An antibody Fv against the acyl carrier protein MmaB

The starting design was an antibody Fv modelled with its heavy-chain loops against a largely helical face of MmaB, an acyl carrier protein from Mycobacterium marinum.

Target sequence: MADPVRQRILLAVCDVLYIDETDLIDGDATDLRDLGLDSVRFVLLMKRLGVDRESELPSRLAENLSIEGWVSELSQSELESPT

Starting design: VH: QVQLVQSGAEVKKPGASVKVSCKGSGYRFAYYIIHWVRQAPGQRLEWIGEIFPIIRLTKYNQKFKGRVTLTVDISASTAYMELSSLRSEDTAVYYCARVTLDPDEPYDVIWGQGTLVTVSS VL: DVVMTQSPLSLPVTPGEPASISCRSSQSLLDSSGDTDLNWYLQKPGQSPQLLIYGDSNRASGVPDRFSGSGSGTDFTLKISRVEAEDVGVYYCMQLNFLPYTFGQGTKVEIK

Folding the sequences together gives this model.
Amino acid sequence: MADPVRQRILLAVCDVLYIDETDLIDGDATDLRDLGLDSVRFVLLMKRLGVDRESELPSRLAENLSIEGWVSELSQSELESPT
Amino acid sequence: QVQLVQSGAEVKKPGASVKVSCKGSGYRFAYYIIHWVRQAPGQRLEWIGEIFPIIRLTKYNQKFKGRVTLTVDISASTAYMELSSLRSEDTAVYYCARVTLDPDEPYDVIWGQGTLVTVSS
Amino acid sequence: DVVMTQSPLSLPVTPGEPASISCRSSQSLLDSSGDTDLNWYLQKPGQSPQLLIYGDSNRASGVPDRFSGSGSGTDFTLKISRVEAEDVGVYYCMQLNFLPYTFGQGTKVEIK
């Protein structure tokens, strides 16, 4: 079964950057800046992914601008969020 | 209140470098683009470049290629512009400006007070 | 580089009368979504620039409704329906559609 966190990130990235999965030439390690990530699109992605920009999460996501890095950070964040 | 406060005036000789600081307050510094713009006496405003602090994404006017470096210190809410190999034509007032990115936030551009850099022999 | 050309460069006005400032770009200011990123600034004497208009026609917060922007493609206009003494200064257009971002020469508005 596909990782639902990864799928959510992939769909958001593809939608906001106007790409599809075949553009990920290094797979999930592909640098999103090489795919057109810029300042506006970073903000749009944070909003699309429900990331609170008053938290430390955007700074951690910025340390690795790739699907792989964002899957790691957002999977950890979901595990730390009580419900 | 959103505010940008720049460092004081500088007098430099040709060939030196200058580093202008721009401290932001009253907002979350890392999530707004900082532009750098200059105005030489009697000349139009000229865009130098910009930085988006959270991902340290920079864009430069190629006119300044190799001479300008934009950096940030997020913990100090401060942006820096360093211009090297100064010439007399670099004499200008240098401004920083904060630009809204979030489409759900009212768009605005807030300018610092300006920093006069004088380059003379 | 996109060249922005303003006219007139000097605009003496009588308070209460309208004023109009033209800004022309050397190429069309449309992105792939049809959006124009053209801003107007006022630099009052001894002050930093302040935003008046963004996206060619949207007034910034706190800007009086006597200021309006319009235009498309390569031709843009800032209008002041009734000039007040506080409106003196240098007006600049700026395009943000293409790198490097560029300004017009400025239009000095002053009371005659």

All structures and effects on binding described here were computed predictions, not measurements. Residues are numbered sequentially along each chain.

Heavy-chain F52, I54 and I55 of CDR-H2 gathered around target F42. In CDR-H1, heavy-chain R28 and Y31 hydrogen-bonded to the backbone of target R53, while heavy-chain I33 rested on target S39. In CDR-H3, heavy-chain L101 lay against target S39 and V43, and heavy-chain D102, D104 and E105 formed salt bridges with the target's basic pair, K47 and R53. Each trial altered the parent sequence, meaning the best design up to that point.

Trial 1. The change was Y to W at heavy-chain position 31, where tyrosine had touched target R53 and P58. Against the target, it made for a far better predicted binder and was carried forward. Tryptophan kept those contacts and the backbone hydrogen bond, and also reached target F42, V43 and M46. Covering this nonpolar patch probably outweighed the loss of two links to target R53, the heavy-chain R28 hydrogen bond and the heavy-chain E105 salt bridge.

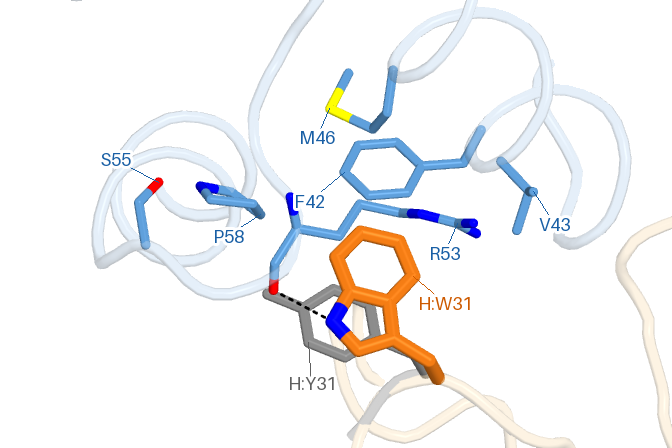
Y to W at heavy-chain position 31, with the old side chain gray, the new one orange, and target F42, V43, M46, R53, S55 and P58 blue. The close-ups each come from a single predicted structure, whose polar contacts are dashed; the description keeps to bonds found in a majority of the models.

Trial 2. The change was N to S at light-chain position 97, a CDR-L3 site with no persistent target contact. Once it was introduced, predicted binding stayed about the same, and the parent sequence was kept. Serine likewise made no lasting contact, which probably explained the result.

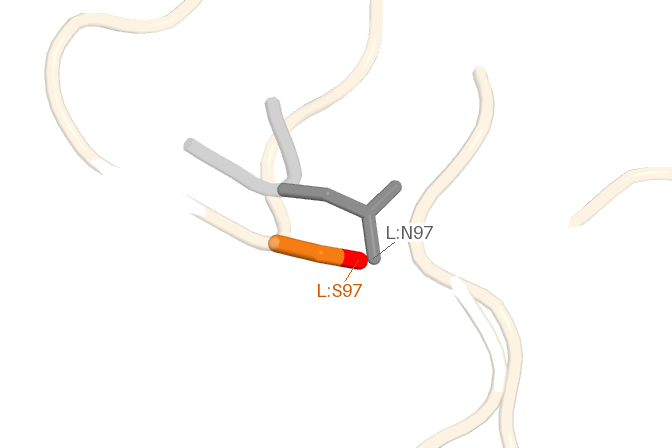
N to S at light-chain position 97, with no target residue near enough to draw.

Trial 3. The change was W to D at heavy-chain position 31, whose indole had touched target F42, V43, M46, R53 and P58. The computational call was far worse, so tryptophan stayed. The variant could not be placed reliably on the target. A short, charged side chain was presumably a poor match for this mostly nonpolar surface.

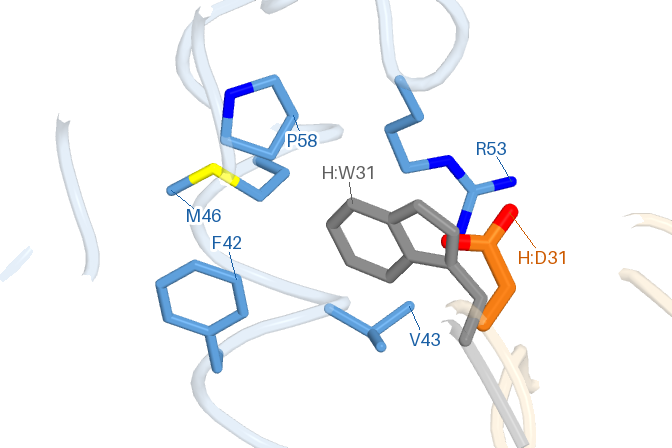
W to D at heavy-chain position 31, with target F42, V43, M46, R53 and P58.

Trial 4. The change was D to F at heavy-chain position 102, where aspartate had touched target V43 and formed salt bridges with target K47 and R53. Applied to the parent sequence, it disfavored predicted binding and was dropped. Phenylalanine lay against target V43 and R53 but could form neither salt bridge, the likely cost. Other contacts shifted too: heavy-chain I55 gained target R33 and L37, while heavy-chain W31, I54 and P103 lost target M46, S59 and L44, respectively.

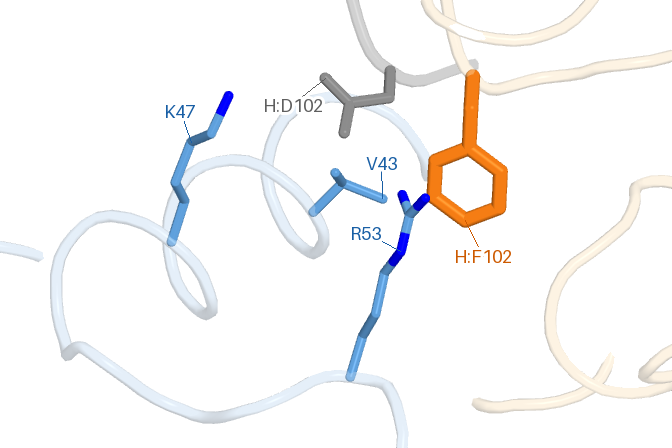
D to F at heavy-chain position 102, with target V43, K47 and R53.

Trial 5. The change was W to A at heavy-chain position 31, where tryptophan had spanned the patch around target F42, M46 and P58. With alanine in place, predicted binding was far weaker than for the parent sequence, which was retained. No dependable bound arrangement emerged. Since alanine carries no charge, losing the large ring seemed enough to explain both this result and that for aspartate.

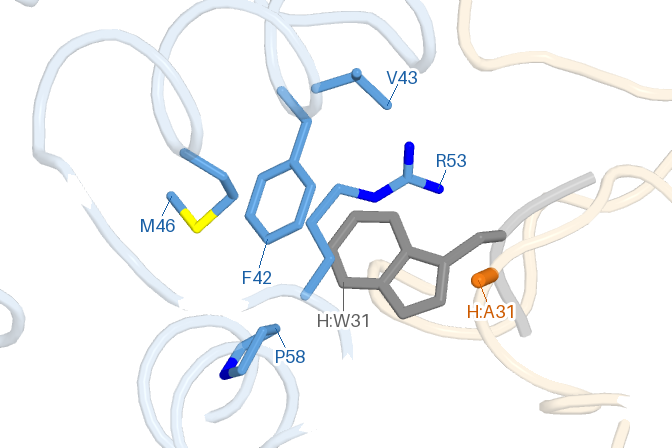
W to A at heavy-chain position 31, with target F42, V43, M46, R53 and P58.

Trial 6. The change was D to N at heavy-chain position 102, putting an amide in place of the carboxylate that had paired with target K47 and R53. The computed binding outlook was strongly negative, and aspartate stayed. Asparagine only grazed target R53, and heavy-chain P103 lost target L44. The two side chains are nearly the same size, so the result pointed to charge as the important property.

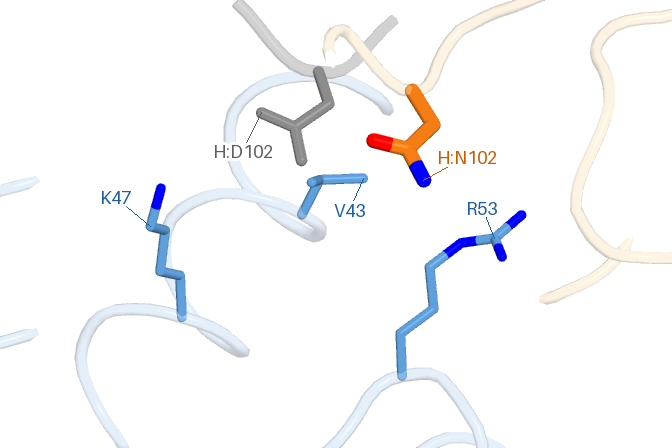
D to N at heavy-chain position 102, with target V43, K47 and R53.

Trial 7. The change was I to G at heavy-chain position 55, which had nestled against target F42, A62 and L65. It made for a much poorer predicted binder and was set aside. Glycine merely brushed target A62, and heavy-chain I54 lost target S59. Removing the side chain probably uncovered a hydrophobic patch and may also have loosened the loop.

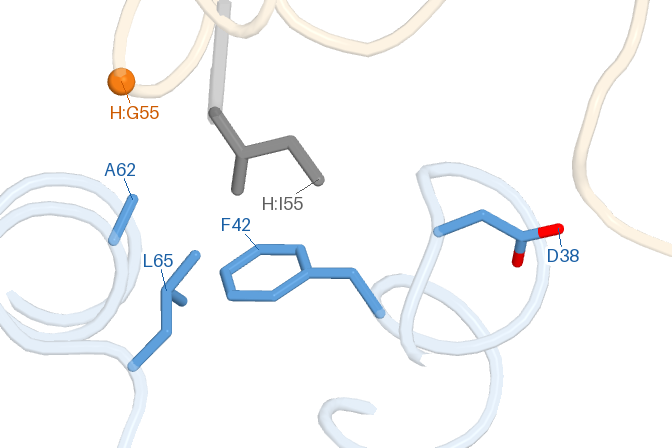
I to G at heavy-chain position 55, with target D38, F42, A62 and L65.

Trial 8. The change was I to E at heavy-chain position 33, where isoleucine had rested on target S39. When it was introduced, predicted binding improved, and the variant became the parent sequence. Glutamate kept the contact and added a hydrogen bond to that serine. The gain probably came from giving a polar target residue a partner that a hydrocarbon side chain could not supply.

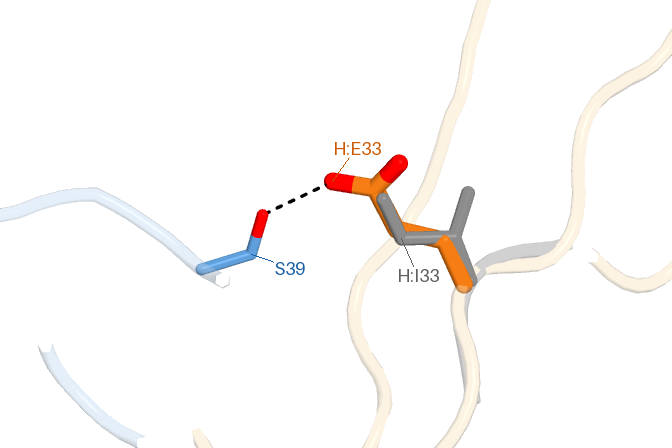
I to E at heavy-chain position 33, with target S39.

Trial 9. The change was D to A at heavy-chain position 102, where aspartate had lain beside target V43 and bridged target K47 and R53. The prediction came out far worse, and the parent sequence stood. Alanine held no stable contact, and the losses elsewhere included the hydrogen bond from heavy-chain W31 to target R53. This suggested that the salt bridges also steadied neighboring parts of the interface.

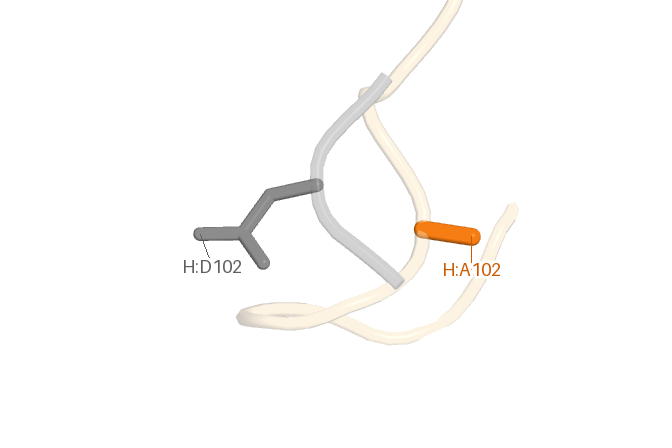
D to A at heavy-chain position 102, with the old binder laid onto the new pose and no target residue near enough to draw.

Trial 10. The change was D to W at heavy-chain position 102, again replacing the partner of target V43, K47 and R53. In the parent sequence, it strongly disfavored modelled binding and was not kept. Tryptophan leaned on target V43 and R53, and heavy-chain E105 regained its salt bridge to target R53, but heavy-chain F52, I55 and L101 lost some packing. Apparently neither bulk nor a nearby acid could replace the carboxylate at this site.

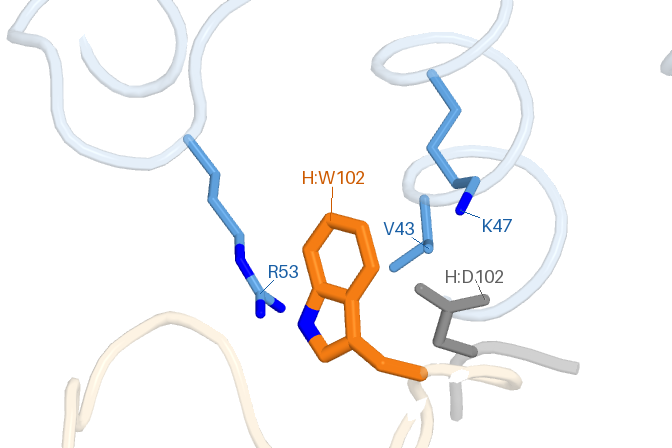
D to W at heavy-chain position 102, with target V43, K47 and R53.

Trial 11. The change was F to Y at heavy-chain position 52, whose ring had met target S39, F42 and V43. With tyrosine in place, computed binding was much weaker than for the parent sequence, so phenylalanine stayed. The new ring touched only target S39 and F42, and heavy-chain L101 lost target V40 and V43. The added hydroxyl may have been hard to accommodate, although the contacts did not fully explain so large an effect.

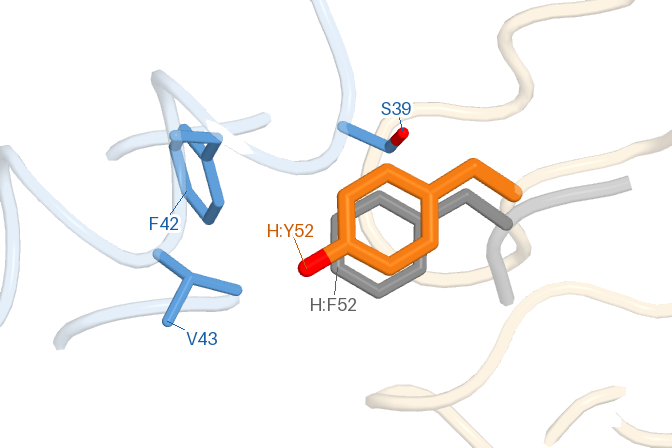
F to Y at heavy-chain position 52, with target S39, F42 and V43.

Trial 12. The change was L to V at heavy-chain position 101, where leucine had touched target S39, V40 and V43. The predicted binding outlook was positive, and valine entered the parent sequence. It touched only target S39, while heavy-chain P103 gained target V40 and heavy-chain F52 lost target V43. The contacts alone did not explain the gain, but a shorter side chain may have let the loop settle more comfortably.

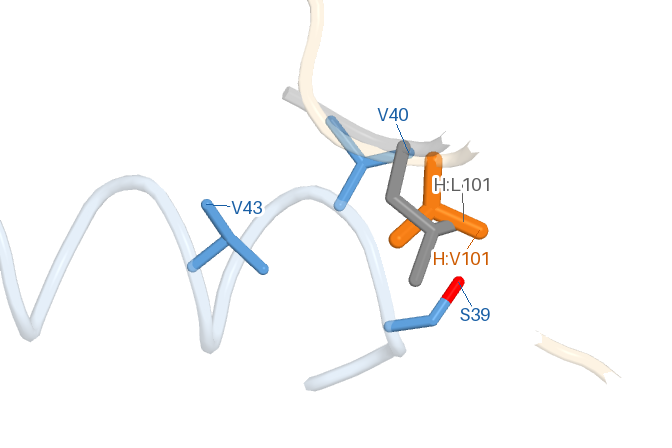
L to V at heavy-chain position 101, with target S39, V40 and V43.

Trial 13. The change was I to Y at heavy-chain position 55, where isoleucine had covered target F42, A62 and L65. Against the target, it made for a far worse predicted binder, and isoleucine stayed. Tyrosine kept target F42 and L65 and reached L37 and D38, but gave up A62, while heavy-chain L57 lost target R33. Taken with the glycine result, this suggested that the site needed a nonpolar side chain of moderate size.

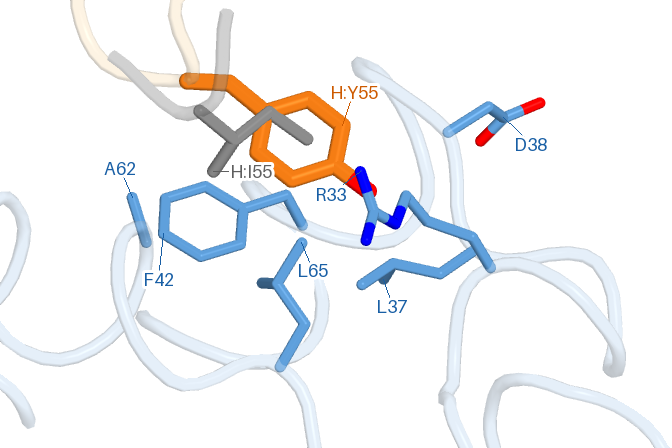
I to Y at heavy-chain position 55, with target R33, L37, D38, F42, A62 and L65.

Trial 14. The change was V to T at heavy-chain position 101, where valine had touched target S39. With it introduced, predicted binding stayed about the same, and valine was retained. Threonine made the same contact. Both residues are small and beta-branched, so shape probably mattered more here than polarity.

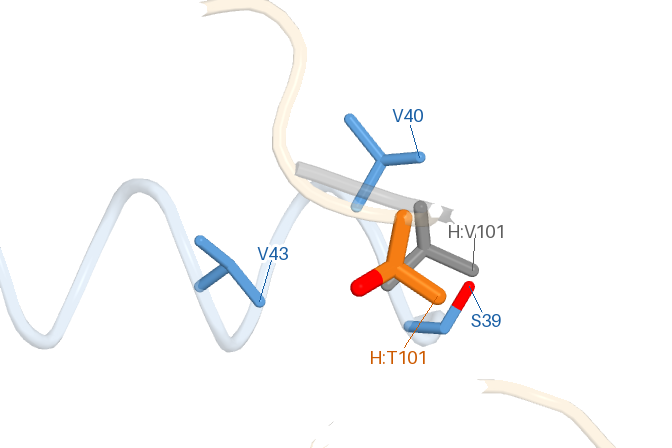
V to T at heavy-chain position 101, with target S39, V40 and V43.

Trial 15. The change was E to N at heavy-chain position 33, where glutamate had hydrogen-bonded to target S39. The computational call was no clear difference, so glutamate stayed. Asparagine also hydrogen-bonded to that serine, and heavy-chain V101 picked up target V40 and V43. The advantage over isoleucine therefore seemed to lie in hydrogen bonding rather than negative charge.

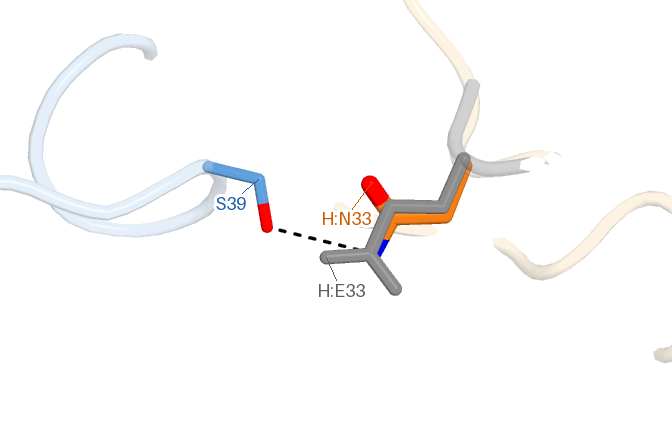
E to N at heavy-chain position 33, with target S39.

Trial 16. The change was P to V at heavy-chain position 103, where proline had sat against target V40 and L44. Applied to the parent sequence, it was roughly neutral for predicted binding and was not adopted. Valine only skimmed the same residues, which suggested that close packing there contributed little.

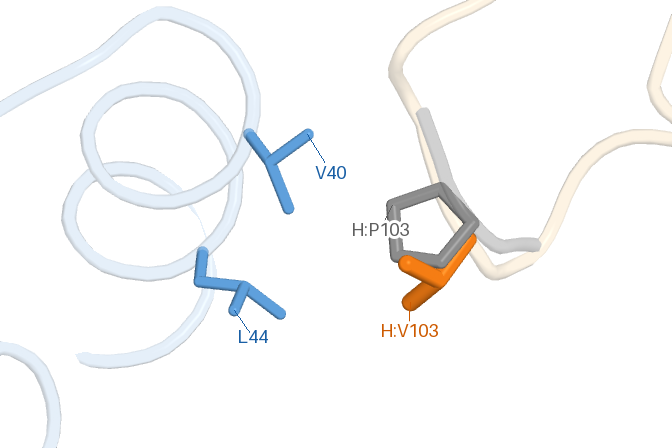
P to V at heavy-chain position 103, with target V40 and L44.

The best design overall came from trial 12 and carried three heavy-chain changes: Y to W at position 31, I to E at position 33 and L to V at position 101. Its interface was modelled with confidence, and it was predicted to bind far better than the starting design.

Final design: VH: QVQLVQSGAEVKKPGASVKVSCKGSGYRFAWYEIHWVRQAPGQRLEWIGEIFPIIRLTKYNQKFKGRVTLTVDISASTAYMELSSLRSEDTAVYYCARVTVDPDEPYDVIWGQGTLVTVSS VL: DVVMTQSPLSLPVTPGEPASISCRSSQSLLDSSGDTDLNWYLQKPGQSPQLLIYGDSNRASGVPDRFSGSGSGTDFTLKISRVEAEDVGVYYCMQLNFLPYTFGQGTKVEIK

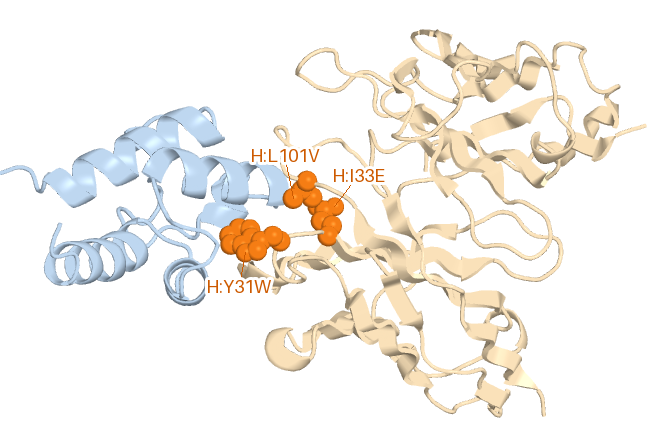
The whole final complex, with the target pale blue, the binder pale orange and the side chains that differ from the start as orange spheres.

The predictions favored a binder that covered the nonpolar surface around target F42 and paired an acid with target K47 and R53. Four heavy-chain positions appeared to carry the interface: tryptophan at 31 for broad aromatic packing, phenylalanine at 52 for a ring without a hydroxyl, isoleucine at 55 for a medium-sized hydrophobic fit, and aspartate at 102 for its salt bridges. Near target S39, the predictions preferred a hydrogen-bonding residue (E or N) at heavy-chain position 33 and a compact branched one (V or T) at 101. In the heavy chain, they argued against small side chains at 31, tyrosine at 52, glycine or a bulky ring at 55, and every tested replacement that removed the charge at 102.